The starting design is an 86-residue minibinder with two helices. Its target is a VanZ-like domain-containing protein from Ornithinimicrobium sp. CNJ-824, possibly a single domain of it.

Target sequence: MVPVGTGTLYQWWLVQDVVRYDNLQHAVGFGVVGRATWEALGRRLAPPPGARAAVAWWVVVLGAGAFGALNEVVEWVLTLTLETTRVGGYDNTARDLLANLVGGVLVGGASAWEVRRGERVAGRPPGAAG

Starting design: GKEEITFMILEWPIQALVISEWLSKRDDLRELKRERDERRRESGEPDPELDREVEEAEEEVDRASLKFAFAILGVHTIFPIALANL

Here is the predicted structure of the unmutated complex.
């Protein structure tokens, strides 16, 4: 296989030396996976109302991180059969894991905000501060 | 090259297709909850049949969420390896 430009397309810089295309893909994809983790587990965890937003945030972040780590392990196992590691090395894996967590943090923040907004809309108690 | 640009463009629609069932289940649940709440406001009483339908839809979303988490994992595993071997 012959690289194109400075490497494969996943190594293409969207913002020079800061953000590569694969970083964007990981942040979006695993941020969504984190949210799906919260949706799958939230009813079963049943956090109390005062803790629900914080639990949502953590579940999204940890879900994104856990599935991100699993993704990198599966990639590593698959590359053992291909005699090549063109997916990248340690630096690429570290960047992917960081992107997954950033995506999880951002989507987790949005999920926590949605929980807090839902509690205000669902029923403002009498005497609650506005 | 052109092949890598094509895969880059296709990866986003493929991800959208993978999660489309999950999004559809979420939309169905949202509509059922809206109908449940509206029925309660109109009648002043809960509707047990509609409550059961909402619970079933909630379970479907839980299952779809796990399915889509693993499907997205698969997409992010397969595409980088496929591109590395072009």

The structures here are computed models, so every effect on binding is a prediction rather than a measurement.

Both binder helices lie against a helical face of the target. On the first, M8, E11 and W12 meet the target's Y21, Q25 and V28, while W22 and R26 reach the region around its E39. On the second, E58 and D62 form salt bridges with target arginines, and the stretch from S65 to I81 covers a largely nonpolar surface that includes the target's F30, V33, F67, L70 and L78. All mutations are in the binder. Each variant is made from, and compared with, the best design so far, called the current lead.

## Variant 1: L66E

The binder's L66 packs against the target's A40. What happens with glutamate in its place?

The variant ranks worse and is dropped. It has no reliable modelled pose, so its contacts are unknown. A plausible cause is that a charged group loses water beside alanine's methyl group and gets no polar partner in return.

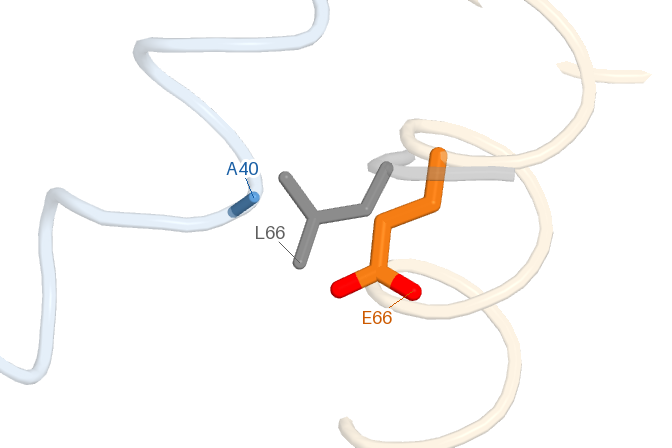
L66E beside target A40, with the old side chain in gray, the new one in orange and target residues in blue. Throughout, dashed lines are the polar contacts of just the one model drawn; only those that persist from model to model count as bonds in the text.

## Variant 2: W22Y/D62N/F70N

The binder's W22 lies across target V32, R35, A36 and E39 and hydrogen-bonds to E39. Its D62 touches target A40 and forms salt bridges with R43 and R44, and its F70 rests on target F67. How does W22Y/D62N/F70N fare?

Predicted binding is greatly reduced, and the starting design stays. No trustworthy pose emerges. The mutations shrink an aromatic ring, remove a charge and make a hydrophobic position polar, and this variant cannot separate their effects.

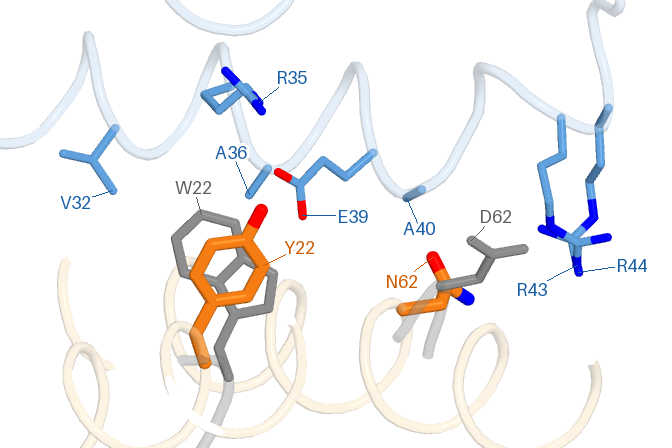
W22Y and D62N, laid onto the earlier design's pose, near target V32, R35, A36, E39, A40, R43 and R44.

## Variant 3: R26N

The binder's R26 packs on target E39 and forms a salt bridge with it, but also sits near the like charge of target R35. What does asparagine do here?

R26N is inferior by the score and is not kept. Its placement on the target is uncertain. Asparagine is polar and a poor helix former, which may suit this helical position badly.

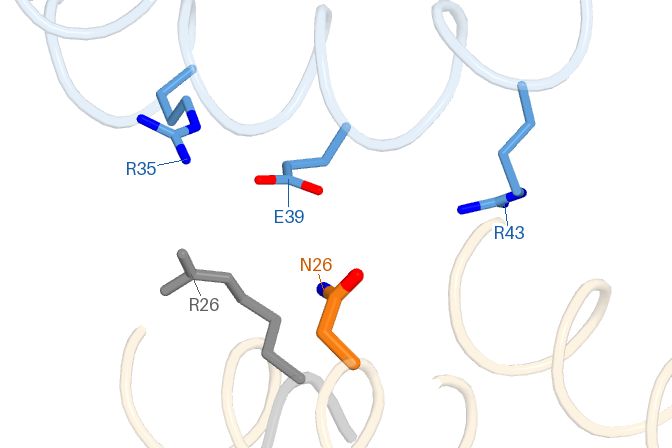
R26N with target R35, E39 and R43.

## Variant 4: E59Q

The binder's E59 only grazes target R43. Does neutralizing it change anything?

Predicted binding is essentially unchanged, so the mutation is left out. Q59 makes no lasting target contact. Elsewhere, binder I19 meets target V32 and E58 gains a backbone hydrogen bond with target R43, while K33 nears that arginine's like charge and T77 loses its backbone hydrogen bond with target N71. The charge at 59 seems too peripheral to matter.

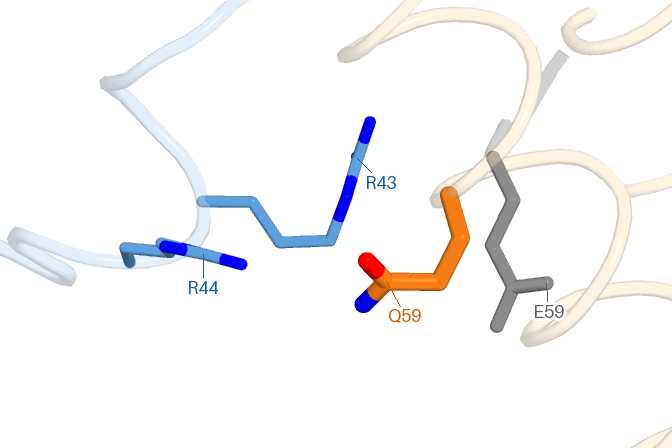
E59Q near target R43 and R44.

## Variant 5: E4I/E11H/H76N

The binder's E4 has no steady partner, E11 packs on target Q25, and H76 touches both Q25 and F30 of the target. What follows from E4I/E11H/H76N?

Predicted affinity falls, and the starting design remains the current lead. The model cannot place the variant with confidence. Losing the histidine ring beside target F30 could be costly, but either of the other mutations could contribute.

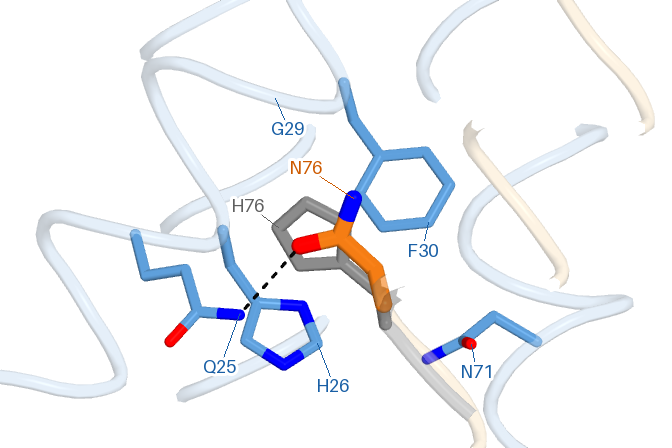
H76N among target Q25, H26, G29, F30 and N71.

## Variant 6: L83M

The binder's L83, near the end of the second helix, makes no consistent contact with the target. How does methionine compare?

The two rank about the same, and leucine stays. M83 finds no regular partner either, so this exchange of nonpolar side chains probably lies outside the working interface.

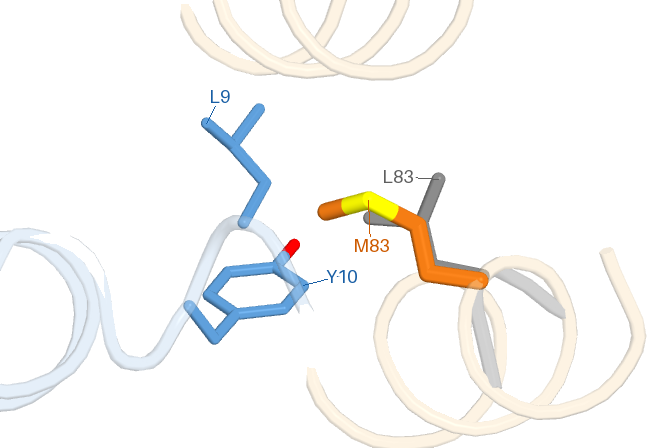
L83M with target L9 and Y10.

## Variant 7: M8W

The binder's M8 packs on target Y21 and shares a backbone hydrogen bond with it. What is the effect of tryptophan?

M8W ranks worse and is set aside. Without a dependable pose, the reason is a guess: flexible methionine can mold itself to the tyrosine, whereas a large, rigid indole may not fit.

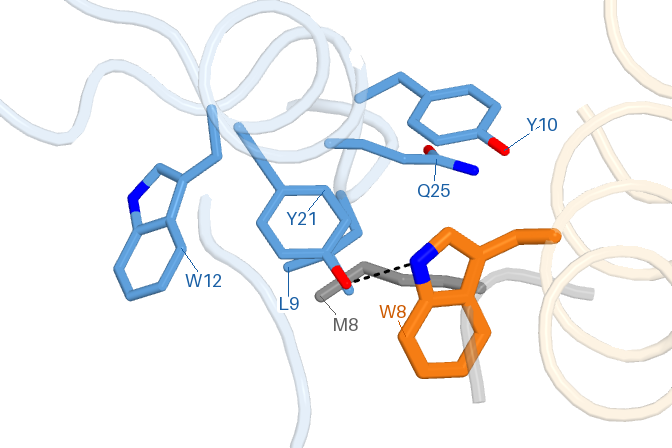
M8W with target L9, Y10, W12, Y21 and Q25.

## Variant 8: R26V

The binder's R26 still pairs with target E39 while lying close to target R35. What does valine do here?

Predicted affinity rises sharply, and R26V becomes the current lead. V26 only brushes E39, but the interface shifts. Binder M8 now touches target D22, Q15 hydrogen-bonds to the backbone of target Q25, and I19 packs on target V32, while D62, S65 and L66 leave target A40.

The salt bridge is evidently dispensable. Relief of repulsion from R35 cannot be the whole explanation, because R26N also removes the charge and ranks worse. A compact nonpolar side chain may let the first helix settle more favorably.

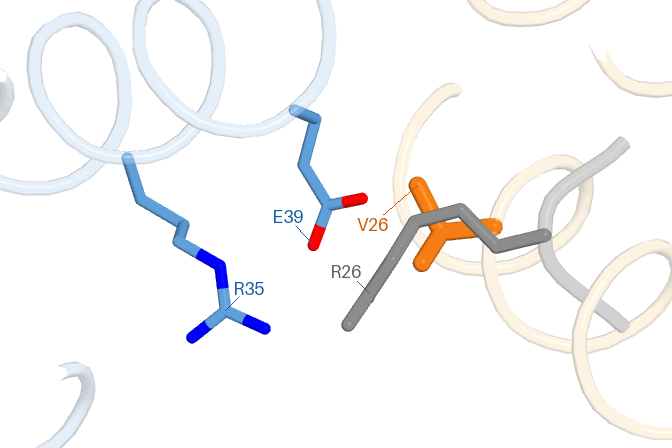
R26V with target R35 and E39.

## Variant 9: R30K

The binder's R30 forms a salt bridge with target E114 and is also near target R35. Does lysine behave differently?

Predicted binding holds steady, and the current lead keeps arginine. K30 lacks the bridge to E114 and remains near the positive charge of R35, which suggests that this bridge contributes little.

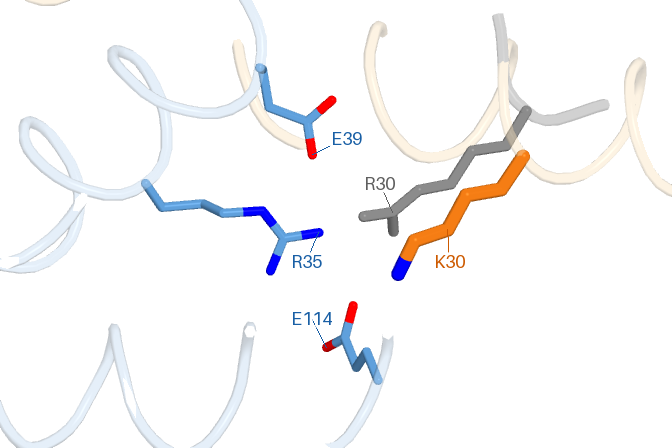
R30K with target R35, E39 and E114.

## Variant 10: L73I

The binder's L73 packs against target L70 and N71. What comes of swapping it for its isomer, isoleucine?

L73I is superior by the score and joins R26V in the current lead. I73 keeps both contacts and also reaches target F30, while binder F70 gains contact with target L70. Branching closer to the backbone seems to fit this hydrophobic patch more snugly, with no change in size or polarity.

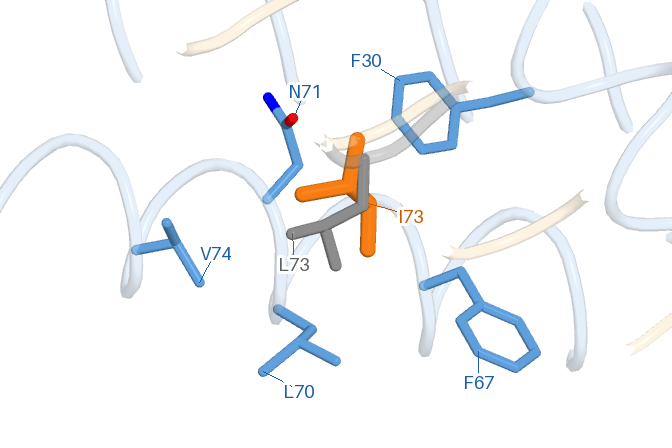
L73I among target F30, F67, L70, N71 and V74.

## Variant 11: E11H

The binder's E11 rests against target Q25. What does histidine do when introduced alone?

The ranking hardly moves, and E11H is not adopted. H11 packs on Q25 and hydrogen-bonds to it. Binder E4, W12 and Q15 gain contacts with target V18, Y21 and Q25 respectively, while M8 loses its contact with target D22 and a backbone hydrogen bond with Q25. These changes may simply cancel. The result points toward E4I or H76N in variant 5, although that variant had a different parent.

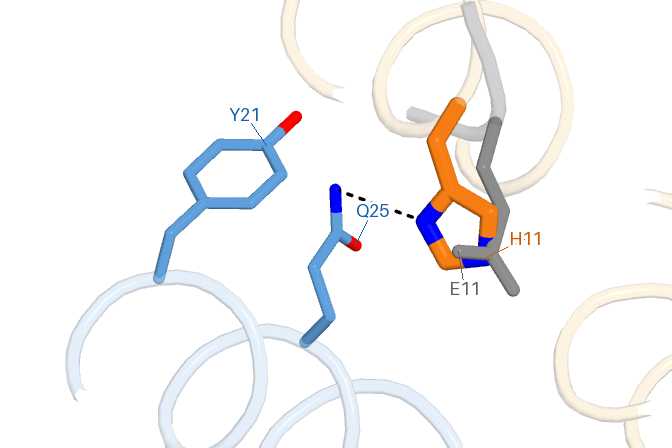
E11H with target Y21 and Q25.

## Variant 12: W12Q/H76S/N85Y

The binder's W12 packs on target Q25 and V28, H76 lies against target Q25, H26 and F30, and N85 skims target L82. How does W12Q/H76S/N85Y compare?

Predicted binding is reduced, so none of these mutations is kept. Q12 packs on target Y21 and Q25, S76 makes only glancing contact with target F30 and N71, and Y85 has no steady partner. Binder M8 also loses its backbone hydrogen bond with Q25. The lost packing at 76 is a reasonable suspect, though it is not isolated here.

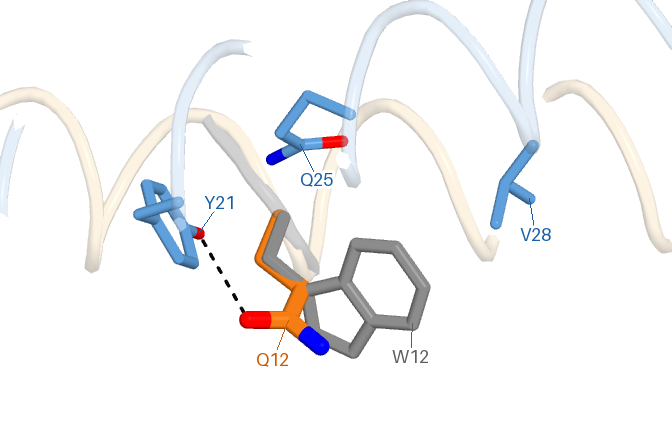
W12Q with target Y21, Q25 and V28.

## Variant 13: F70N

In the current lead, binder F70 packs on target F67 and L70. What does asparagine alone do at this position?

Predicted affinity falls steeply, and F70 stays. The model no longer settles on a convincing pose. A small polar amide probably cannot replace an aromatic ring against phenylalanine and leucine. This mutation could account for much of the loss in variant 2, though that does not clear W22Y or D62N.

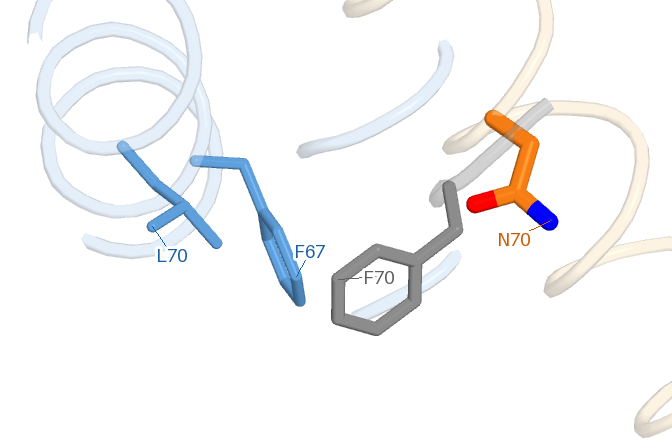
F70N, laid onto the earlier design's pose, beside target F67 and L70.

## Variant 14: Q15S

The binder's Q15 hydrogen-bonds to the backbone of target Q25. What happens with serine, another polar residue?

Q15S ranks far worse and is discarded. S15 makes no sustained target contact. Binder E11 gains a hydrogen bond to Q25, while M8 loses the same contacts it loses in variant 11, where the ranking holds. The likelier cause is therefore reach: serine appears too short to bond to the target backbone.

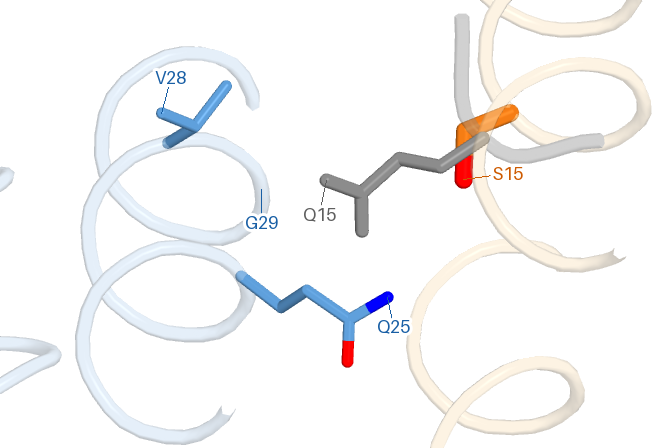
Q15S with target Q25, V28 and G29.

## Variant 15: I9F

The binder's I9 lightly touches target Y21. What difference does an aromatic ring make?

There is no clear change in predicted binding, and isoleucine is retained. F9 does not engage the target steadily, and binder M8 loses its backbone hydrogen bond with target Q25. The position seems too marginal for the ring to find a partner.

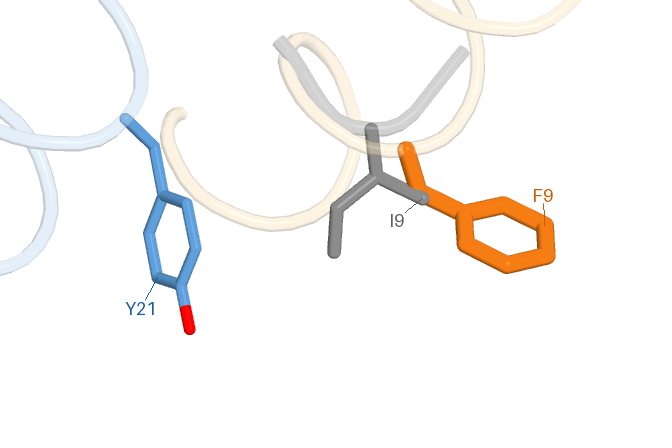
I9F near target Y21.

## Variant 16: I5T

The binder's I5 packs against target V18. How does the smaller, more polar threonine fare?

It is level by the score, so the current lead stands. T5 loses the contact, while binder H76 gains a hydrogen bond to target H26. The packing at this end of the helix may be worth little, or the distant gain may offset its loss.

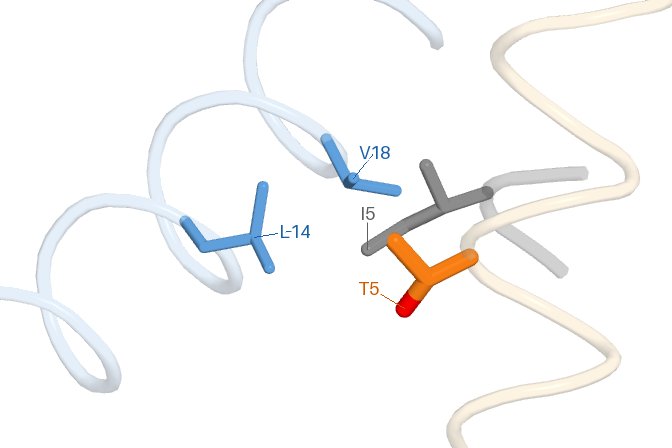
I5T with target L14 and V18.

## Variant 17: W12Q

The binder's W12 covers target Q25 and V28. What does glutamine do here on its own?

Predicted affinity stays about where it was, and W12Q is not carried forward. Q12 gives up V28 but packs on target Y21 and Q25 and hydrogen-bonds to Y21, while binder E11 approaches the like charge of target D22. Polar contact can apparently stand in for the indole. The loss in variant 12 thus more likely involves H76S or N85Y.

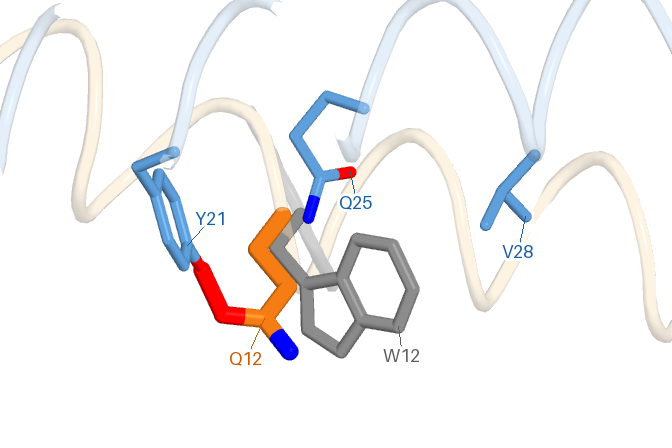
W12Q with target Y21, Q25 and V28.

## Variant 18: N85Q

The binder's N85 makes only slight contact with target L82. Does a longer amide matter?

The variant ranks alongside the current lead, which keeps asparagine. Q85 has no stable target contact, and binder M8 loses its contact with target D22 and its backbone hydrogen bond with Q25. Both the helix tip and those M8 contacts seem to count for little.

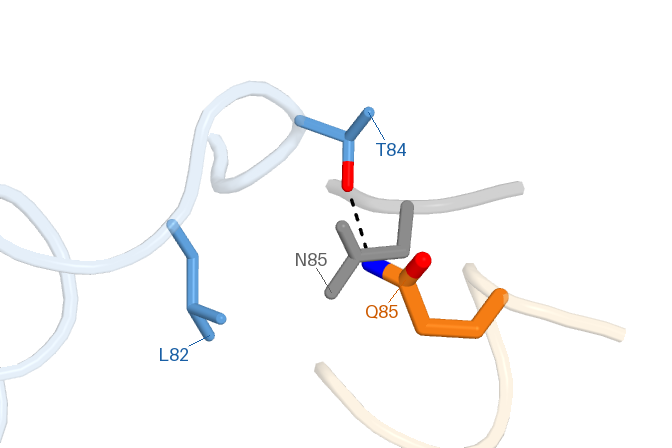
N85Q with target L82 and T84.

## Variant 19: P13E/R30Y/T77Q

The binder's P13 has no steady target contact. In the current lead, R30 forms salt bridges with target E39 and E114 while lying near R35, and T77 packs on target N71, V74 and E75. What does P13E/R30Y/T77Q do?

Predicted binding is improved, and all three mutations are carried forward. E13 stays clear of the target. Y30 packs on E39 and hydrogen-bonds to it, without placing a positive charge near R35. Q77 hydrogen-bonds to N71 and packs on V74, E75 and target L78. Elsewhere, binder E11 gains a hydrogen bond to target Q25 and A84 meets target L82, while M8 loses its backbone hydrogen bond with Q25.

Replacing proline may steady the first helix, tyrosine may ease repulsion, and glutamine reaches farther than threonine. Since they arrive together, none can be given the credit.

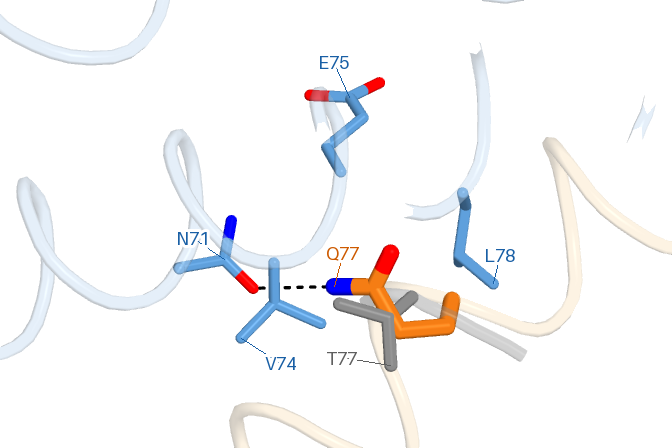
T77Q with target N71, V74, E75 and L78.

## What this target wants

The best design overall is the start plus P13E/R26V/R30Y/L73I/T77Q. It ranks far better than the starting design, and its interface is predicted with confidence.

Final design: GKEEITFMILEWEIQALVISEWLSKVDDLYELKRERDERRRESGEPDPELDREVEEAEEEVDRASLKFAFAIIGVHQIFPIALANL

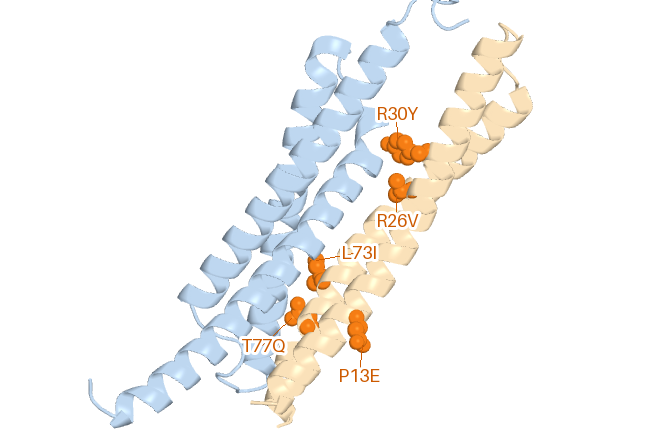
The final complex, with the target in pale blue, the binder in pale orange and the side chains that differ from the start as orange spheres.

The predictions favor a hydrophobic center on the binder's second helix, with aromatic F70 against target F67 and L70, and branched I73 reaching target F30. Binder F68, A69 and I72 extend that surface over target V32 and V33. H76 also seems worth keeping, although it is only ever changed alongside other residues.

On the first helix, the predictions favor a polar side chain long enough to reach the backbone of target Q25 from position 15, flexible methionine at 8, and compact, nonpolar valine at 26. Binder I19 and W22 cover target V32. Around this center, neutral hydrogen-bonding residues at 30 and 77 meet target E39 and N71, and acidic E58 and D62 face the target's R43 and R44, though none of these contacts is tested alone. Binder positions 5, 9, 11, 12, 59, 83 and 85 tolerate the single mutations tried.

The changes to avoid, by these predictions, are a small polar residue at 70, a short side chain at 15, asparagine at 26, a bulky ring at 8 and an acid at 66.